Engineer: A phenylalanine on a helix stands out at this site on the target, a bacterial GIY-YIG nuclease family protein.

The target sequence is: MSALTFGKRNRYRFMSGGTLEQWKPAGGGAIYAVTYKADAVSRPKNHTVVFFGETPDLSLQAESIRRELQKWWNENGGSNGDLFLHVHEMPGSSQFERISVQKQLISEYDPHGNN

The starting antibody Fv is: VH: QVQLQESGPGLVKPSETLSLTCAVSGYSISSGFFLGWIRQPPGKGLEWIGSIDDDGDTDYNPSLKSRVTISVDTSKNQFSLKLSSVTAADTAVYYCAGYNGDNGPLGNWGQGTLVTVSS VL: QSVLTQPPSVSAAPGQKVTISCSGSSSLRILSAISWYQQLPGTAPKRLIYDDSKRPSGIPDRFSGSKSGTSATLGITGLQTGDEADYYCGTNPFLLRSVFGGGTKLEIK

The predicted pose of the binder on its target:
């Protein structure tokens, strides 16, 4: 299982869920990162983040995440199979805790999908 | 118990700047506080103006962004709203609402203050 | 123009139940947590629900929230005449761009 680290001030480990289509969520609160590979040929391990999300229950939101992110990506010129999902689990977290992490990450990366 | 109170002039002339303060009592902002400014024209719905935290990071409603400045002064335990170039369309009740870690976002609201834009 | 759409009004009799919908269209904001607010006539809004479905302390369990897909729902059971108010859904103010729905007037008839 691969992992990415996001965050400059505080660093957070995100575990790979695979492509958006293949991803199988666990339950519980989480921050998730949606990425694509801008240069899959020359830099196949590099990910560019396009969205940070938070949820009190990732398994309950999985279908909405897939549908809405893929729809948004396609409307912005993307294709099916481009997107990857990565998860930072926060079991038992409060909404404030998740929003605080998300806010830091959005401010540091300015992802296009969080505009 | 956290309390929020808006203050400022109730009457503002067109083209001038609307300026309001939200005073926080019962909690030190420097301990962590998120605040939103929301307005409601008479008989209309709620409109989010913008938000700020105790570090001064802001986010604004795109329809108002060019005219809005929100700021924080932790030494005075206060937040401020400035809205420039006002017109009659800016007549509304203005609320501050926020969160100190206990209640979740927008869990505490001020009473609101009516600001009328009139010649 | 609101990205969160609510019906302009709903009505029901005392003792009945009602639901109020909140839907986002063409916006990733519906993926963010939803809150619900009650505004009694002449008063400031009061938060009823946060984090999609959680009740703050002091809010009775006849108020409930849920979210499925791009639609969130506020449920109110055992309606009382004191529930006559405007109800708003909204996103969190510290995310992408916080917004409120247009509001729903609940009439008790």
């Amino acid at each position: 299982m691969s992992a990415l680290t996001f965050g400059k001030r505080n660093r957070y480990r995100f575990m790979s869920g695979g492509t958006l289509e293949q991803w199988k969520p666990a339950g519980g609160g989480a921050i998730y990162a949606v990425t694509y590979k801008a240069d899959a040929v020359s830099r196949p391990k590099n990910h560019t983040v396009v969205f940070f999300g938070e949820t009190p229950d990732l398994s309950l939101q999985a279908e909405s995440i897939r549908r809405e992110l893929q729809k948004w990506w396609n409307e912005n010129g993307g294709s099916n199979g481009d997107l990857f999902l990565h998860v930072h689990e926060m079991p038992g977290s409060s909404q404030f805790e998740r929003i605080s992490v998300q806010k830091q990450l959005i401010s540091e990366y300015d992802p296009h999908g969080n505009n | 118990q956290v309390q929020l109170q808006e203050s400022g002039p109730g009457l503002v002339k067109p083209s001038e700047t609307l300026s309001l303060t939200c005073a926080v009592s019962g909690y030190s902002i420097s301990s962590g506080f998120f605040l939103g400014w929301i307005r409601q024209p008479p008989g209309k719905g709620l409109e989010w103006i913008g938000s700020i935290d105790d570090d001064g990071d802001t986010d604004y409603n795109p329809s108002l962004k060019s005219r809005v400045t929100i700021s924080v002064d932790t030494s005075k335990n206060q937040f401020s709203l400035k809205l420039s170039s006002v017109t009659a369309a800016d007549t509304a009740v203005y609320y501050c609402a926020g969160y100190n870690g206990d209640n979740g976002p927008l869990g505490n609201w001020g009473q609101g203050t009516l600001v009328t834009v009139s010649s | 123009q609101s990205v969160l759409t609510q019906p302009p009004s709903v009505s029901a009799a005392p003792g009945q139940k009602v639901t109020i919908s909140c839907s986002g269209s063409s916006s990733l904001r519906i993926l963010s947590a939803i809150s619900w607010y009650q505004q009694l006539p002449g008063t400031a809004p009061k938060r009823l629900i946060y984090d999609d479905s959680k009740r703050p302390s002091g809010i009775p369990d006849r108020f409930s929230g849920s979210k499925s897909g791009t639609s969130a729902t506020l449920g109110i059971t055992g309606l009382q005449t004191g529930d006559e108010a405007d109800y708003y859904c909204g996103t969190n103010p510290f995310l992408l761009r916080s917004v409120f729905g247009g509001g729903t007037k609940l009439e008790i008839k």

Numbering runs sequentially along each chain, without an antibody scheme. How does the Fv sit?

Analyst: Every structure and outcome here is computed, and none is confirmed by experiment. The heavy chain meets that phenylalanine, target F96, and pairs aspartates with target K103. The light chain lays leucines against target F51 and the helical stretch from S64 to W72. Each mutant is compared with the parent sequence, the best design so far.

Engineer: Consider heavy-chain Y99S with light-chain L96D. Worth it?

Analyst: Probably not; binding is predicted to fall sharply. In the parent, heavy-chain Y99 rests against target F96 and light-chain L96 against target N114. The mutant has no reliable placement, so its contacts are unknown. Losing an aromatic ring and charging a nonpolar contact could each hurt.

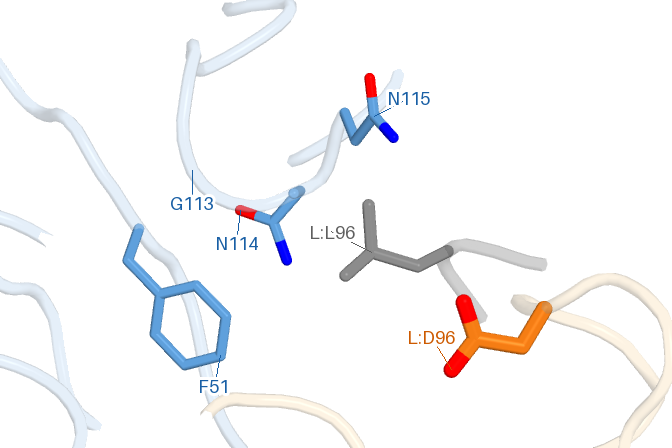
Light-chain L96D near target G113, N114 and N115, with the old side chain gray, the new one orange and target residues blue. Here and below, any dashes link polar atoms that lie close in one sampled model; the text counts only contacts that most of the models share.

Engineer: Evaluate heavy-chain F34P and Y99D with light-chain D51R: better, worse or equivalent?

Analyst: A far worse binder, by prediction, with no dependable docking. The heavy-chain edits remove both rings lying against target F96. Light-chain D51, in CDR-L2, forms a salt bridge with target R98, which arginine would presumably repel. The blame can't be divided.

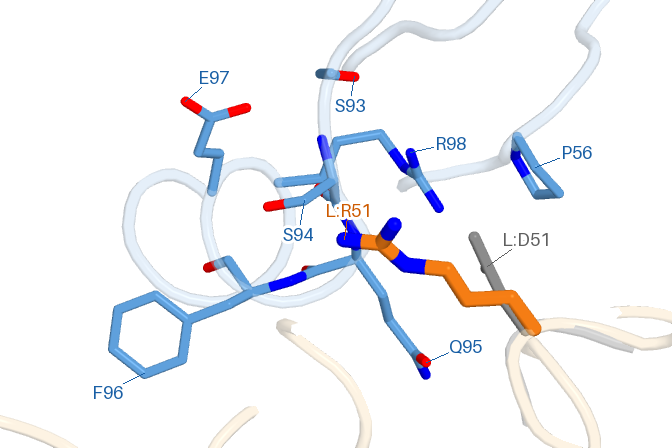
Light-chain D51R, overlaid on the parent pose, near target P56, Q95 and R98.

Engineer: Do light-chain L28Y and N92F compromise binding relative to the parent sequence?

Analyst: Yes, severely in the prediction, and the complex becomes uncertain. Light-chain L28, in CDR-L1, nestles among target F51, E68, L69, W72 and G113, where tyrosine may be too bulky. Light-chain N92 hydrogen-bonds to target Q95, which a phenylalanine side chain cannot do.

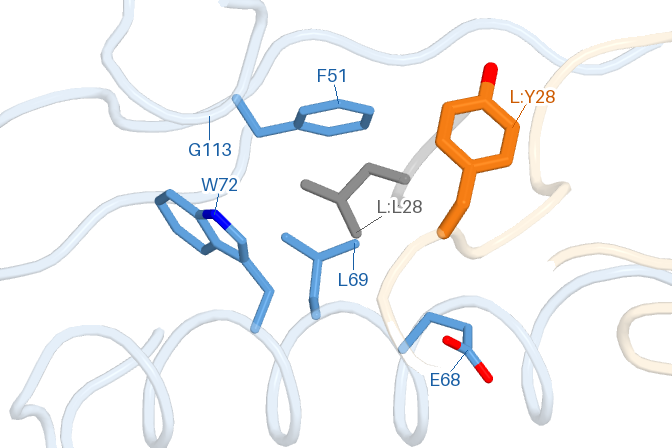
Light-chain L28Y, overlaid on the parent pose, among target F51, L69 and W72.

Engineer: Would heavy-chain P105G with light-chain L31E and R97G count as affinity maturation?

Analyst: No, predicted affinity erodes badly, and no credible pose emerges. Heavy-chain P105 leans on target Q95, while light-chain R97 only grazes target N115. Light-chain L31 covers target F51, S64, I65 and E68, so glutamate would put charge against nonpolar groups and another acid. That is a plausible cause, though not isolated.

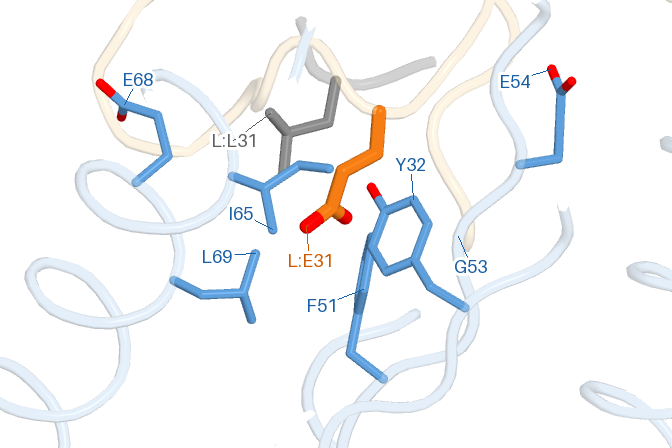
Light-chain L31E, overlaid on the parent pose, near target F51, I65 and E68.

Engineer: Light-chain D51Q alone: good idea or bad idea?

Analyst: Bad idea; modelled binding drops steeply, leaving no trustworthy pose. The aspartate contacts target P56 and Q95 and pairs with R98. Neutral glutamine would ease repulsion from nearby target E54, but the salt bridge, or the shorter side chain's fit, apparently matters more.

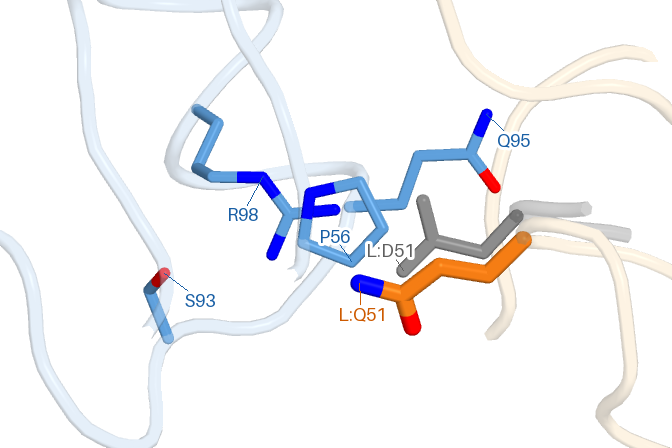
Light-chain D51Q, overlaid on the parent pose, near target P56, Q95 and R98.

Engineer: How about heavy-chain Y99F and G101K, both in CDR-H3?

Analyst: Probably worthwhile; a gain in binding is predicted. Heavy-chain F99 keeps its contact with target F96, so the hydroxyl seems dispensable. Heavy-chain K101 now reaches that ring too, perhaps through its hydrocarbon stem, where glycine had no steady contact. Light-chain F94 also picks up target F51. Neither edit earns sole credit, and both enter the parent sequence.

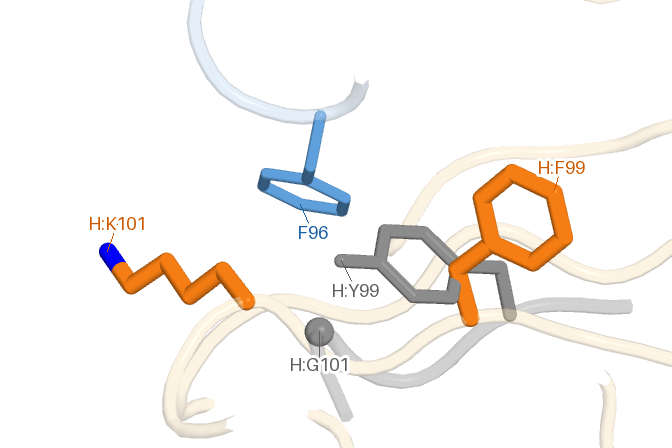
Heavy-chain Y99F and G101K beside target F96.

Engineer: Is heavy-chain D59Y better, worse or equivalent?

Analyst: Far worse, as computed, with no convincing placement on the target. This CDR-H2 aspartate has no stable target contact in the parent, so the contacts don't explain the loss.

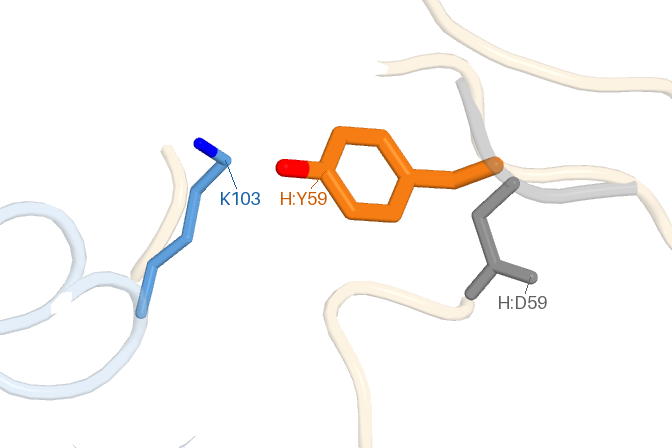
Heavy-chain D59Y, overlaid on the parent pose, with target K103.

Engineer: Do light-chain L28N and R29K compromise binding?

Analyst: Yes, predicted binding weakens. Light-chain N28 merely brushes target E68, giving up the leucine's hydrophobic contacts. Light-chain K29 loses the arginine's hydrogen bond to the target N115 backbone, and neighboring L31 slips off target F51 and E68. A polar amide probably suits this patch poorly, though either edit may contribute.

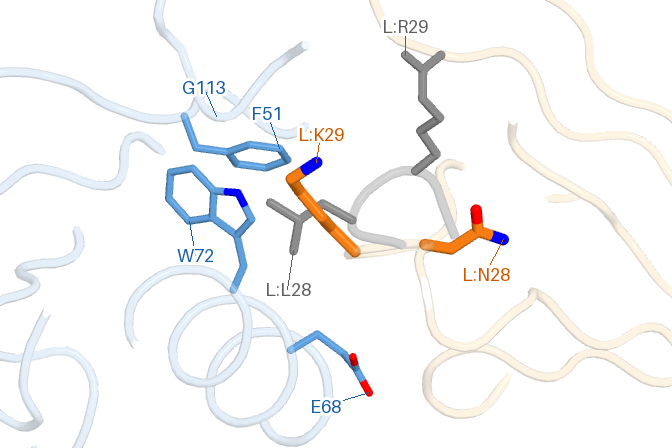
Light-chain L28N and R29K near target F51, E68 and W72, with the parent overlaid on the mutant pose.

Engineer: Would heavy-chain N100T and P105F with light-chain F94G mature affinity?

Analyst: Yes, predicted affinity improves. Heavy-chain P105 has no steady contact in this parent, whereas F105 makes a backbone hydrogen bond to target Q95. Heavy-chain T100 skims target F96, as the asparagine does. Light-chain G94 gives up the ring's packing against target F51, I106 and N114, so contacts alone don't clearly explain the gain. All three edits carry forward.

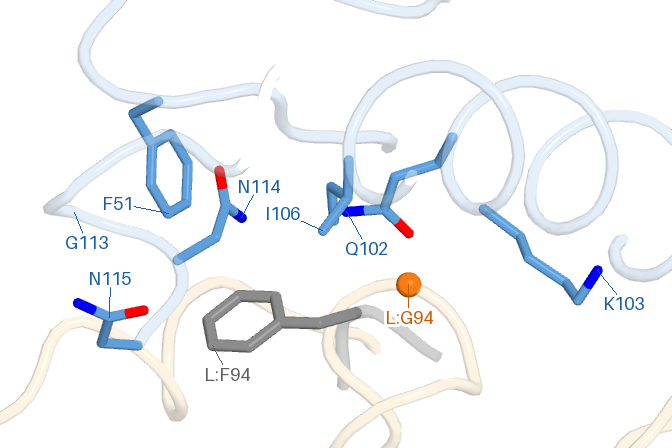
Light-chain F94G near target F51, I106 and N114.

Engineer: Heavy-chain T100Y with light-chain A33H: good idea or bad?

Analyst: Bad idea; expected binding falls a long way. Light-chain H33 goes well beyond alanine's faint contacts, pressing against target E54, T55 and P56 and hydrogen-bonding to the E54 backbone. But heavy-chain Y100 still only skims target F96, and heavy-chain K101 loses that ring. The added bulk may shift the fit, so new contacts needn't mean improvement.

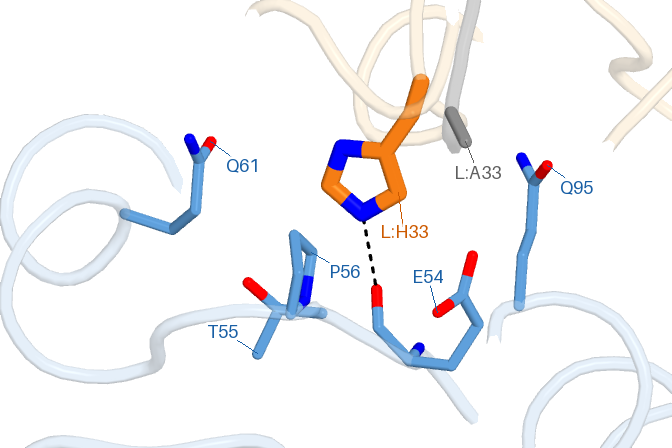
Light-chain A33H beside target E54, T55 and P56.

Engineer: Is light-chain R29Y worth it?

Analyst: Probably, yes; binding is predicted to rise. The arginine only grazes target N114 and N115 in this parent, and tyrosine just grazes N115. Elsewhere, heavy-chain F34 gains target I99 and light-chain L95 gains target I106 and S107, while heavy-chain F99 loses target Q95. The benefit therefore looks indirect. The edit joins the parent sequence.

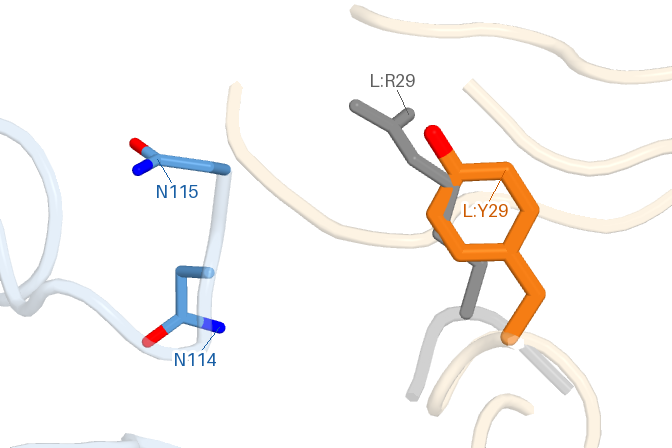
Light-chain R29Y near target N114 and N115.

Engineer: Evaluate heavy-chain D57S with light-chain L28I.

Analyst: A worse binder, by prediction. Light-chain I28 keeps all the leucine's partners, while heavy-chain S57 trades a salt bridge with target K103 for a glancing contact. The lost charge pair is the likelier cause, although isoleucine's different branching could matter.

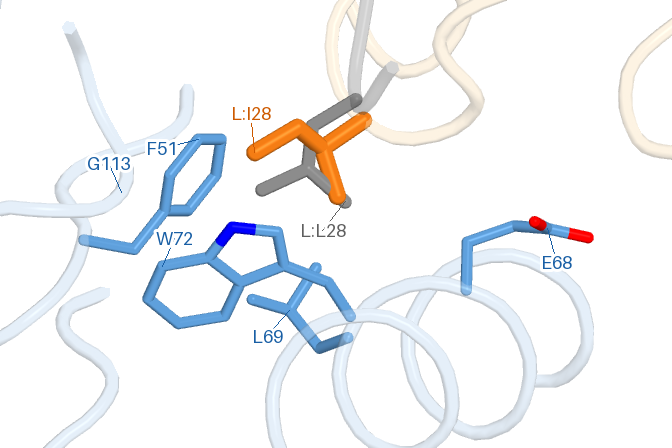
Light-chain L28I among target F51, L69 and W72.

Engineer: Do heavy-chain F33Y and G104S with light-chain L28Y compromise binding?

Analyst: Yes, the computed loss is large. Light-chain Y28 retains only target F51, suggesting the ring cannot settle where leucine does. Heavy-chain Y33 loses a faint contact with target F96, and heavy-chain S104, like glycine, just brushes target Q95. Heavy-chain F34 also leaves target F96 and I99, so the disruption spans both chains.

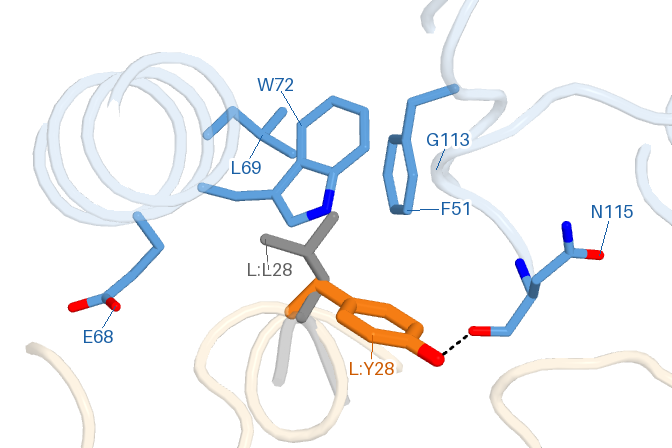
Light-chain L28Y with target F51, L69 and W72.

Engineer: Would heavy-chain F99L and G104V with light-chain L28K mature affinity?

Analyst: No, modelled affinity erodes sharply. Light-chain K28 keeps most of the leucine's partners and hydrogen-bonds to the target G113 backbone, but brings charge to a largely nonpolar patch. Heavy-chain L99 holds target F96 but loses I99, heavy-chain V104 makes no steady contact, and heavy-chain F34 loses both those target residues. Weaker heavy-chain packing may contribute as much as the lysine.

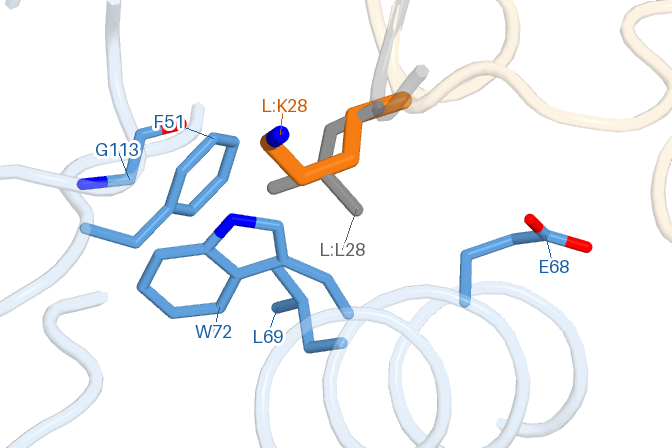
Light-chain L28K among target F51, W72 and G113.

Engineer: Heavy-chain F105T with light-chain N92K and L96V: good idea or bad?

Analyst: Bad idea; predicted binding drops steeply. Light-chain N92 only grazes target I99 here, while lysine adds a salt bridge to target E54 and a hydrogen bond to Q102. However, heavy-chain T105 loses the backbone bond to target Q95, and the shorter light-chain V96 loses target K103. The new polar contacts apparently don't compensate.

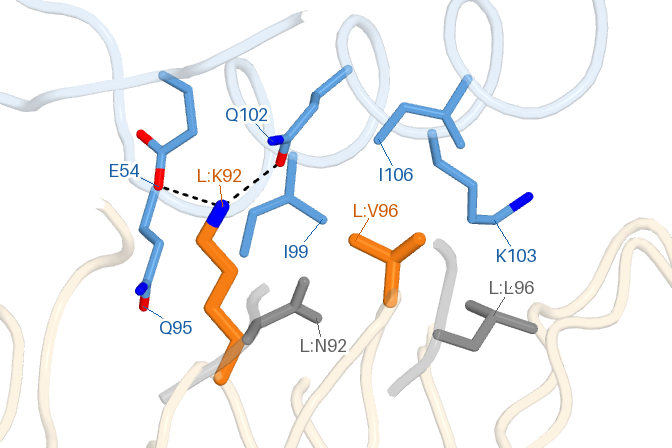
Light-chain N92K and L96V near target E54, Q102 and K103.

Engineer: Are heavy-chain D55E, K101R and F105P worth it?

Analyst: Probably not; a fall in binding is expected. Heavy-chain E55 preserves the salt bridge to target R9, and heavy-chain R101 still lies against target F96. Proline, which has no backbone NH, touches target Q95 without the hydrogen bond. That may matter, as may lost contacts between heavy-chain F34 and target I99 and between light-chain L95 and target S107.

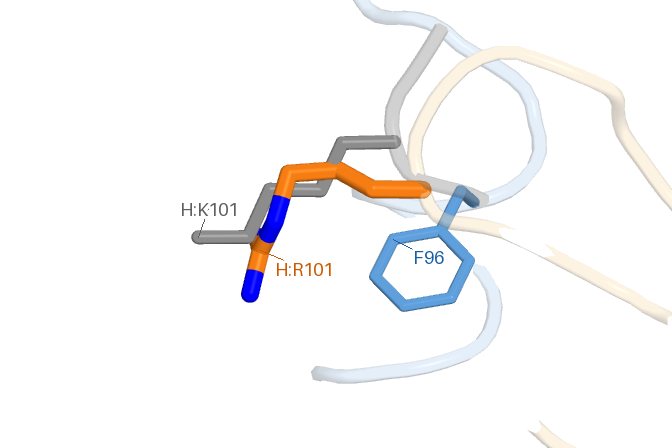
Heavy-chain K101R beside target F96.

Engineer: Evaluate heavy-chain N103T with light-chain G94M.

Analyst: A far worse binder in the prediction. Heavy-chain T103 loses a slight contact with target F96. Light-chain M94 lies against target I106 and N114, where glycine only brushes Q102 and I106. Meanwhile, light-chain L95 moves from target I106 and S107 to I99, so methionine may be displacing its neighbor.

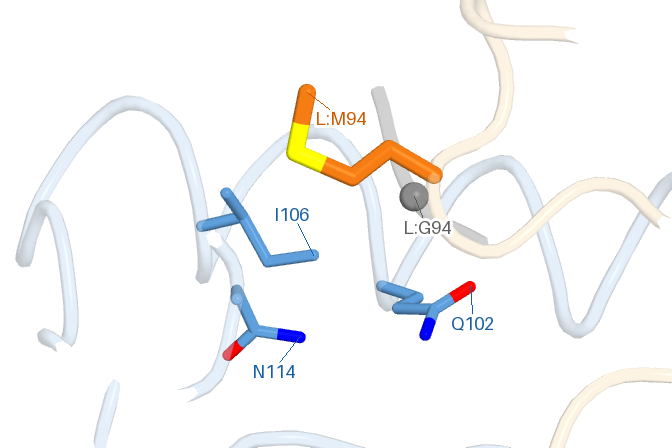
Light-chain G94M near target Q102, I106 and N114.

Engineer: Which design is best overall?

Analyst: The one with heavy-chain Y99F, N100T, G101K and P105F plus light-chain R29Y and F94G. It is predicted to bind far better than the start, with a confidently modelled interface.

Its sequence is: VH: QVQLQESGPGLVKPSETLSLTCAVSGYSISSGFFLGWIRQPPGKGLEWIGSIDDDGDTDYNPSLKSRVTISVDTSKNQFSLKLSSVTAADTAVYYCAGFTKDNGFLGNWGQGTLVTVSS VL: QSVLTQPPSVSAAPGQKVTISCSGSSSLYILSAISWYQQLPGTAPKRLIYDDSKRPSGIPDRFSGSKSGTSATLGITGLQTGDEADYYCGTNPGLLRSVFGGGTKLEIK

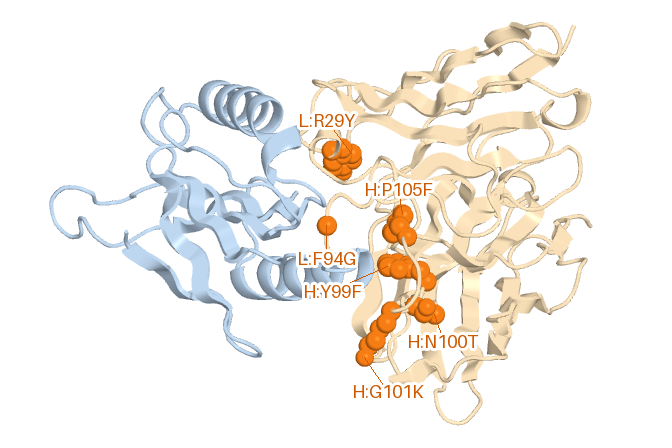
The final complex, with the target pale blue, the binder pale orange and side chains that differ from the start as orange spheres.

Engineer: What does this target want from a binder?

Analyst: The predictions favor two hydrophobic anchors. Heavy-chain F34 and F99 set aromatic rings against target F96 and I99, with heavy-chain K101 alongside F96. Light-chain L28 and L31 cover target F51 and the helix bearing I65, L69 and W72. Light-chain L95 adds packing at target I106, and heavy-chain F105 a backbone bond to target Q95.

Around these, the predictions favor acids facing the target's basic residues: light-chain D51 for R98, heavy-chain D53 and D57 for K103, and heavy-chain D55 for R9. They also favor tyrosine over arginine at light-chain position 29.

They argue against neutralizing light-chain D51 or putting tyrosine at heavy-chain position 59. More tentatively, since those edits come in groups, they argue against polar or bulky replacements for light-chain L28, charge at light-chain L31, losing the heavy-chain anchor rings, and enlarging light-chain A33 or G94.